# Changing a minibinder against Blastocystis hominis replication factor A C-terminal domain-containing protein

Target sequence: MARRKTLSAIQDEQLGFKEKPDYLTVKVMVRSIPHDRSVVYPACPNVKEDGRKCQKKLIQGVDGWSCESCNRVVEAPEYRYIFNMEVMDYSGSQYVQLFNDEGERFFEIPAGRMNELEKSNSEEYEKVFKNRLFKEYIMTLRVKVDQSMTSRVRCTVYRFDPVDVDKEVDDLASLLDSMQLD

Starting binder sequence: DELEEELEVYAKRREKLERLAEEVEERMDKASPDQKEIIDYVAQRLVQNRFLLSIFEKRIRRAAQ

A model of the two together, with the target as the first chain:
């Protein structure tokens, strides 16, 4: 298991500027999840000839949904997560981006259902975000410089697991207790 | 009452963290170089845990008003 670091390591070790992405494992708390813009988008469900889904953002017009990449009208979108949230540890804070698989696992709500809540049940919608604030996670971040701005890095959540804080504290105590002293 | 239960959970967690912090200081004085690396690891983890707990404690106190 890679040694856990802090968010300050992104700057201190100049992560993200190599040819390949850098990976960083941190323990963080969710500080904020901006949602003034939707956390989901209407994605094109078409499957390309190589077997991959298009997933480009659909444009809603008067006659329904259209995909400019496929040049087709689509009967219904497949909603997908894409959003940023702010995480923090004692060394600082960082915005991290979640894509669909991580977002569905993080909220435990399918993206389509999130879209329904946003449109029809604002009280429950806000409660979803409130219930995720201040939760602690062990996250592995994929860090790579933004090609449009070389001084700014993009952090994407590569994997994460919730923290059982009481178990972690007990494990630290056990580690210390198992150590031999002279 | 829900706030009181949360306060008790965090108070117990605070107590454990402070006891571990005291133990880290005691053991550091007598540790060998290899043991100091392990104790430093625990100390670093305690810094993060104590920081995050303080954020929770501040939020709970505001909610109790």
């Amino acid at each position: 298991m890679a040694r856990r670091k802090t968010l300050s390591a992104i700057q201190d070790e100049q992560l993200g500027f190599k040819e390949k992405p850098d990976y960083l494992t941190v323990k963080v708390m969710v500080r904020s999840i901006p949602h003034d813009r939707s956390v989901v988008y209407p994605a094109c469900p078409n499957v390309k000839e190589d077997g991959r889904k298009c997933q480009k953002k659909l444009i809603q017009g008067v006659d329904g949904w259209s995909c400019e990449s496929c040049n087709r009208v689509v009967e219904a979108p497949e909603y997908r997560y894409i959003f940023n949230m702010e995480v923090m540890d004692y060394s600082g804070s960082q915005y991290v981006q979640l894509f669909n698989d991580e977002g569905e696992r993080f909220f435990e709500i399918p993206a389509g259902r999130m879209n329904e809540l946003e449109k029809s049940n604002s009280e429950e919608y806000e409660k979803v975000f409130k219930n995720r604030l201040f939760k602690e996670y062990i996250m592995t971040l994929r860090v790579k410089v933004d090609q449009s701005m070389t001084s700014r890095v993009r952090c994407t959540v590569y994997r994460f697991d919730p923290v059982d804080v009481d178990k972690e504290v007990d494990d630290l105590a056990s580690l210390l207790d198992s150590m031999q002293l002279d | 009452d829900e706030l009181e239960e949360e306060l008790e959970v965090y108070a117990k967690r605070r107590e454990k963290l402070e006891r571990l912090a005291e133990e880290v200081e005691e053991r550091m004085d007598k540790a060998s170089p290899d043991q100091k690396e392990i104790i430093d690891y625990v100390a670093q983890r305690l810094v993060q845990n104590r920081f995050l707990l303080s954020i929770f404690e501040k939020r709970i106190r505001r909610a109790a008003q």

Every structure here, and every gain, loss or tie, is a computational estimate rather than a measurement.

## Mutant 1

With the starting binder as the template, do E to M at position 23 and F to M at position 51 hurt or help binding?

Result: They are predicted to hurt. Binder M23 removes a negative charge near target D177 and reaches A173, but binder M51 loses target D89, and binder Y41 and V42 lose target L175. The lost packing may outweigh the charge relief, though neither change is tested alone.

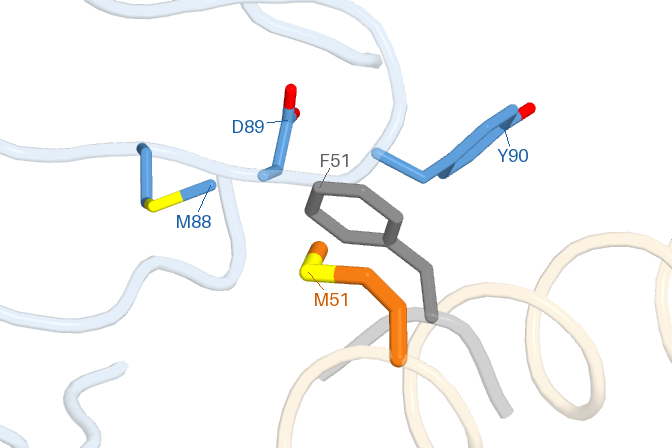
F to M at position 51, with the old side chain gray, the new one orange, and target M88, D89 and Y90 blue. These views use one predicted model apiece and draw its polar contacts as dashes; the description keeps to bonds found in a majority of the models.

## Mutant 2

Is L to F at position 20, with R to E at position 27, a gain or a loss?

Result: A large predicted loss. In the template, L20 touches target A173 and R27 forms a salt bridge with target D177. The mutant cannot be placed reliably on the target, so repulsion between its E27 and that aspartate is only a plausible guess.

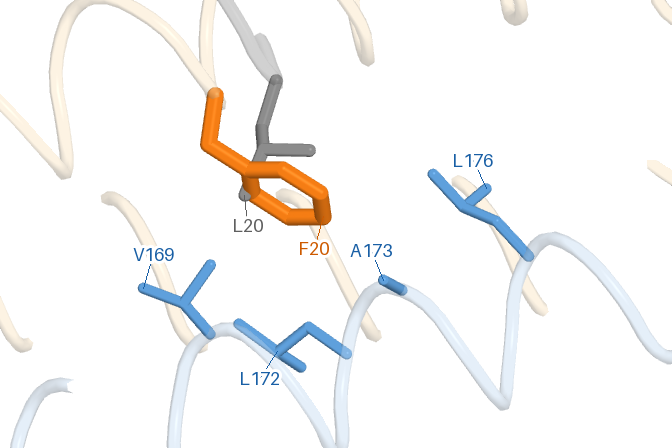
L to F at position 20, with target V169, L172, A173 and L176.

## Mutant 3

Could L to M at position 20 and Q to N at position 35 boost affinity?

Result: No, predicted binding falls. Binder N35 preserves the glutamine's contacts, and M20 reaches beyond target A173 to L172 and L176. However, binder R27 loses its salt bridge with target D177, which may cost more than the added packing returns.

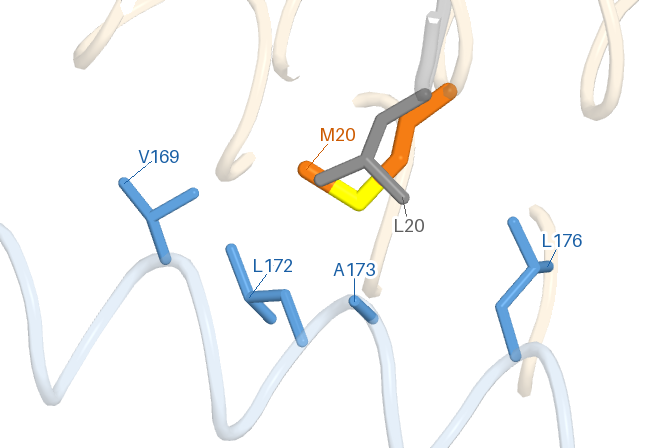
L to M at position 20, with target V169, L172, A173 and L176.

## Mutant 4

Does L to R at position 20 hurt or help?

Result: It is predicted to hurt badly. Binder residue 20 shifts from target A173 to V169, while binder R13 and K16 lose their salt bridges to target D166 and D170. A long, charged side chain probably fits this nonpolar patch poorly and displaces the binder's first helix.

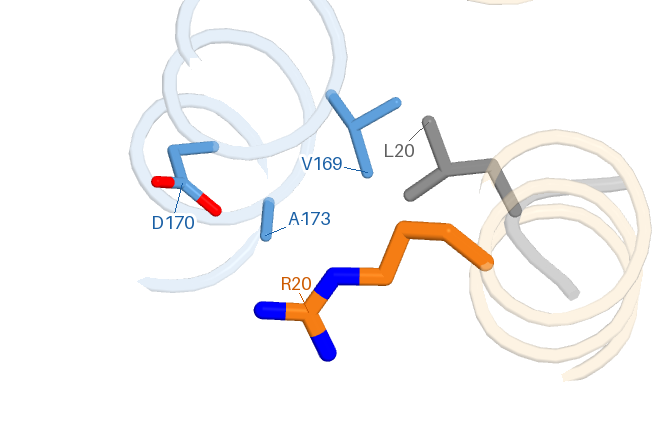
L to R at position 20, with the old binder overlaid on the new pose beside target V169, D170 and A173.

## Mutant 5

Would you call E to P at position 23, with Y to L at position 41, a gain or a loss?

Result: A computed loss. Binder P23 makes no lasting target contact, L41 trades target L175 for M1, and binder R27 loses its salt bridge. Proline tends to disrupt helices and may do so here, but its effect is not isolated.

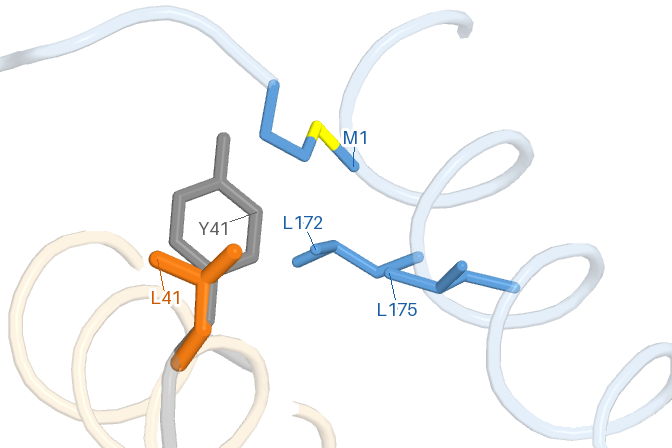
Y to L at position 41, with target M1, L172 and L175.

## Mutant 6

Could Q to H at position 35 strengthen binding?

Result: No, binding is expected to weaken. Binder H35 rests against target M179 and Q180 but lacks glutamine's hydrogen bond to the Q180 backbone. The stiffer ring may be unable to line up for that bond.

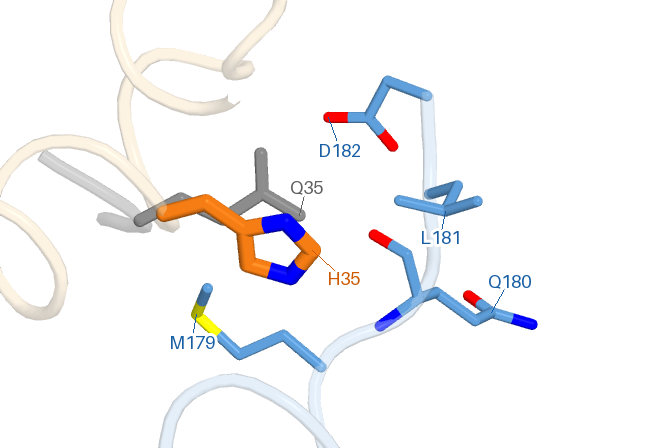
Q to H at position 35, with target M179, Q180 and L181.

## Mutant 7

Does K to L at position 16 help binding or hurt it?

Result: It hurts predicted binding. Binder L16 still touches target V169 but cannot form lysine's salt bridge with target D170. New packing elsewhere does not compensate, suggesting that the positive charge matters.

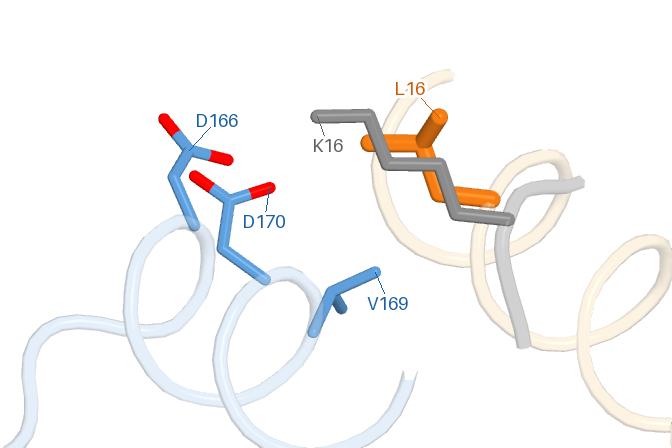
K to L at position 16, with target D166, V169 and D170.

## Mutant 8

Is L to F at position 52 a gain or a loss, in your view?

Result: A predicted gain, and this mutant becomes the template. Binder F52 keeps leucine's contacts with target M29 and E136 and adds target K27, V28 and D89. The broad ring probably covers this surface of the target's strands more fully.

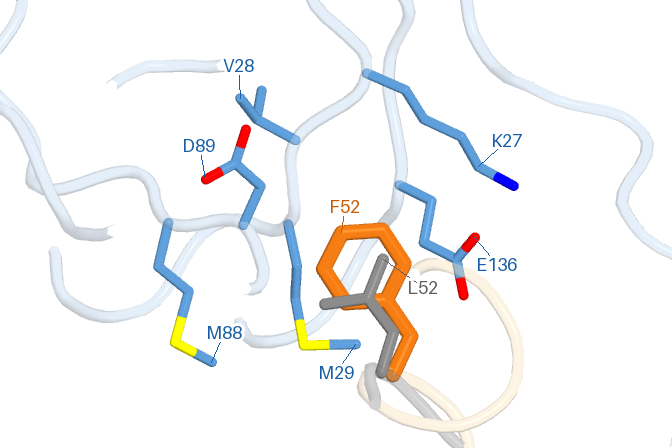
L to F at position 52, with target K27, V28, M29, D89 and E136.

## Mutant 9

Could Q to S at position 48 raise affinity?

Result: No, modelled binding stays about level, and the template stands. Binder S48 still touches target Y90 but gives up target D89 and hydrogen bonds to the target's K27 and Y90 backbones. A new hydrogen bond from binder N49 to target E168 may compensate.

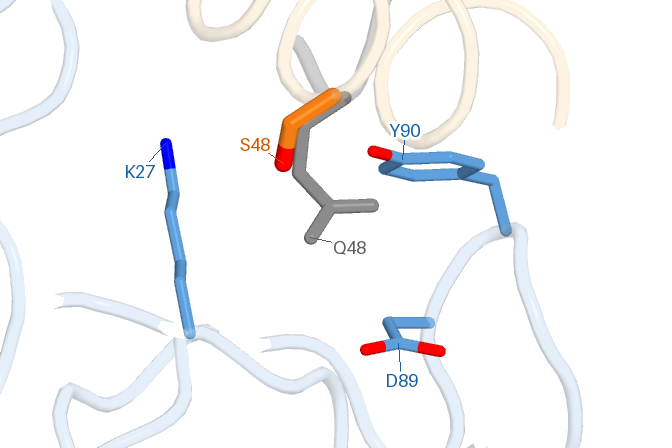
Q to S at position 48, with target K27, D89 and Y90.

## Mutant 10

Do R to K at position 27 and Q to D at position 44 hurt or help?

Result: They are predicted to help, and both join F52 in the template. Binder Q44 has no stable partner, whereas D44 forms a salt bridge with target R3 and a hydrogen bond to the target's R4 backbone. Binder K27 keeps the hydrogen bond to the target's L176 backbone and shifts its packing to L181. The new charge pair is a plausible cause, but neither change is tested separately.

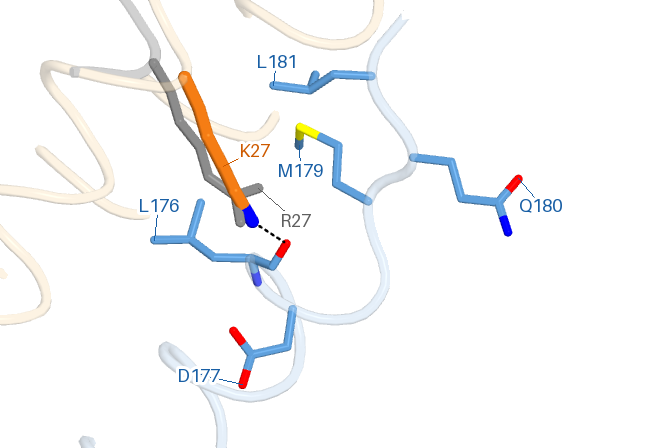
R to K at position 27, with target L176, D177 and L181.

## Mutant 11

Would you judge R to Y at position 45 a gain or a loss?

Result: A large computed loss. Binder Y45 removes a positive charge near target R4 and hydrogen-bonds to target E168, both seemingly favorable. Yet binder L17 loses target V169, and binder Y41 and V42 lose target L175. The rigid ring may disturb how the helices nest together.

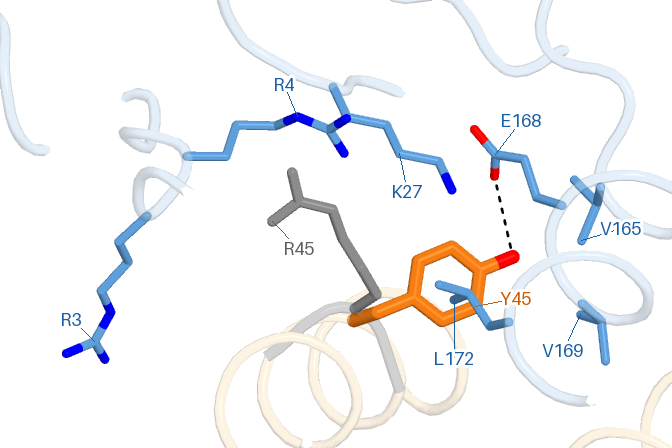
R to Y at position 45, with target R4, E168, V169 and L172.

## Mutant 12

Could V to W at position 42 and R to W at position 45 tighten binding?

Result: No, predicted binding weakens. Binder W42 adds target M179, and binder W45 adds target E168 and L175. Meanwhile, binder I38 and Y41 lose target M1, and Y41 also loses target L172. The bulky rings may gain their contacts at their neighbors' expense.

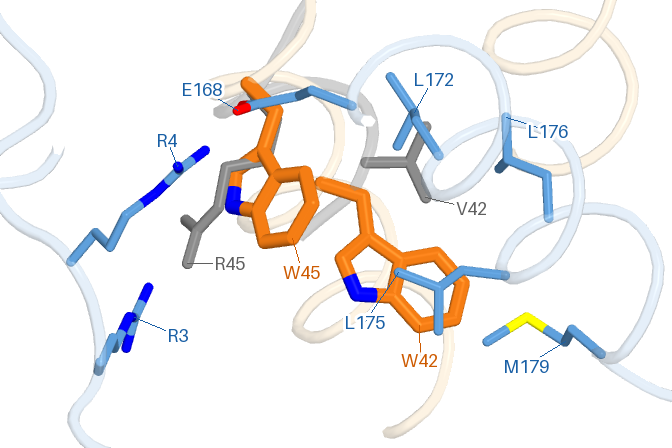
V to W at position 42 and R to W at position 45, with target R4, E168, L172, L175 and M179.

## Mutant 13

Do V to K at position 47 and Q to S at position 48 help or hurt?

Result: Neither, by prediction, so the template is unchanged. Both new side chains still touch target Y90. Binder S48 lacks the hydrogen bond that Q48 makes to target R4 in this template, but binder N49 again bonds to target E168, perhaps balancing the loss.

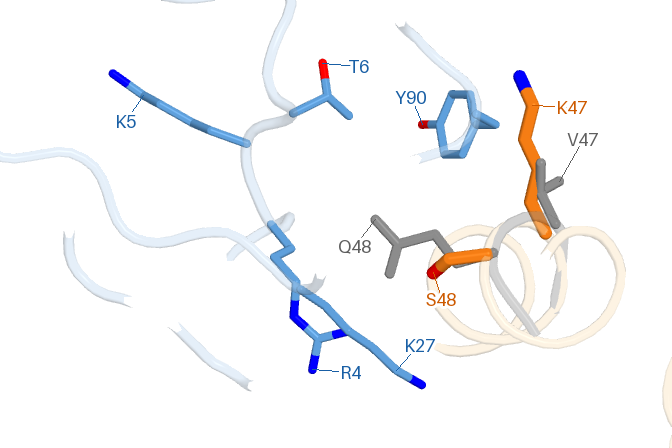
V to K at position 47 and Q to S at position 48, with target R4, K27 and Y90.

## Mutant 14

Is L to W at position 20, with R to Y at position 59, a gain or a loss?

Result: A large predicted loss. Binder Y59 lies against target F134, as arginine does, while binder W20 leaves target A173 for V169, L172 and L176. An oversized residue 20 would fit the earlier outcomes there, although the change at 59 may contribute.

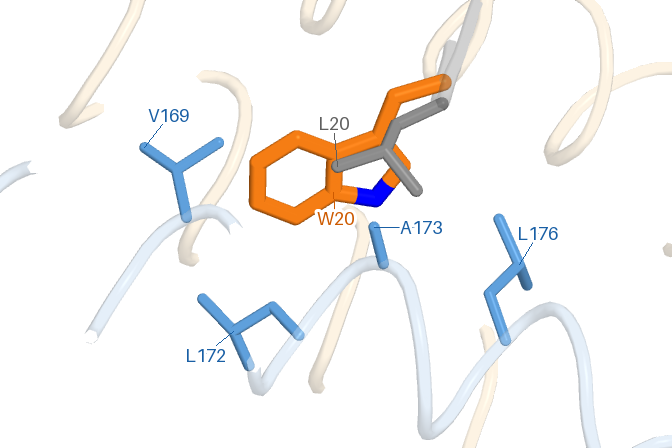
L to W at position 20, with target V169, L172, A173 and L176.

## Mutant 15

Could K to R at position 16 boost affinity?

Result: No, binding is expected to stay roughly level, and the template keeps lysine. Binder R16 preserves both the contact with target V169 and the salt bridge with target D170, so either positive side chain appears to serve.

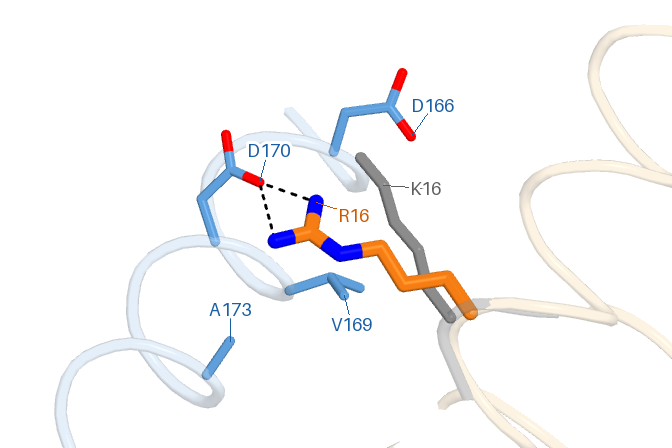
K to R at position 16, with target D166, V169, D170 and A173.

## Mutant 16

Do Y to L at position 41 and Q to G at position 48 hurt or help?

Result: Neither is the prediction, and the changes are not kept. Binder L41 trades target L172 and L175 for R3, while binder G48 loses target R4 and only grazes Y90. Binder D44 loses its hydrogen bond to the target's R4 backbone, but a new salt bridge from binder D40 to target R3 may offset these losses.

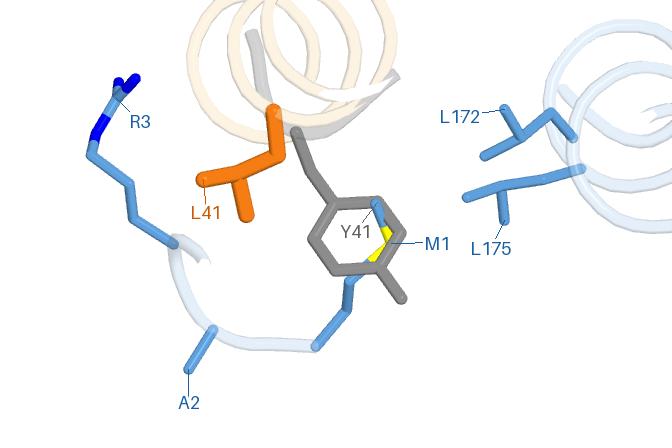
Y to L at position 41, with target M1, R3, L172 and L175.

## What this target wants from a binder

The best design carries L to F at position 52, R to K at position 27 and Q to D at position 44. It is predicted to bind far better than the start, with a confidently modelled interface.

Final sequence: DELEEELEVYAKRREKLERLAEEVEEKMDKASPDQKEIIDYVADRLVQNRFFLSIFEKRIRRAAQ

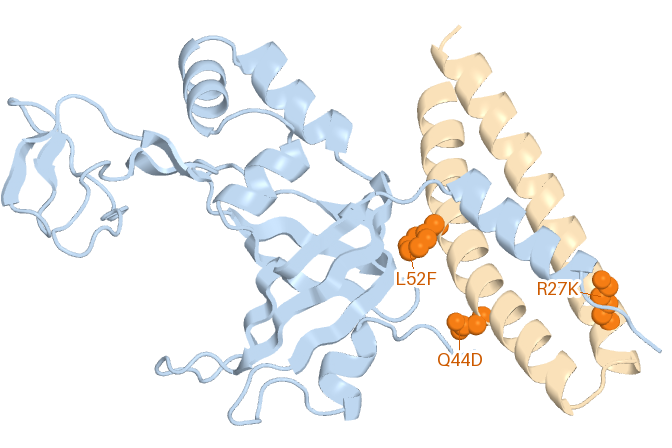
The final complex, with the target pale blue, the binder pale orange, and side chains that differ from the start as orange spheres.

On the binder's first helix, the predictions favor positive residues at 13 and 16, facing target D166 and D170, and leucine at 20 against target A173. Binder K27 and Q35 supply hydrogen bonds to the target's backbone near its C-terminus.

On the second helix, they favor hydrophobic side chains at 38, 39 and 42 against the target patch running from L172 to M179, and at 51, 52, 55 and 56 over the target's strands. Phenylalanine at 52 has the clearest support. Aspartate at 44, facing target R3, is favored together with lysine at 27. Binder positions 47 and 48 appear tolerant.

The predictions argue against larger or charged residues at binder position 20, aromatic rings at 45, histidine at 35 and removing the charge at 16. Proline at 23 is also suspect. Extra contacts at one position are a poor guide when salt bridges or packing disappear elsewhere.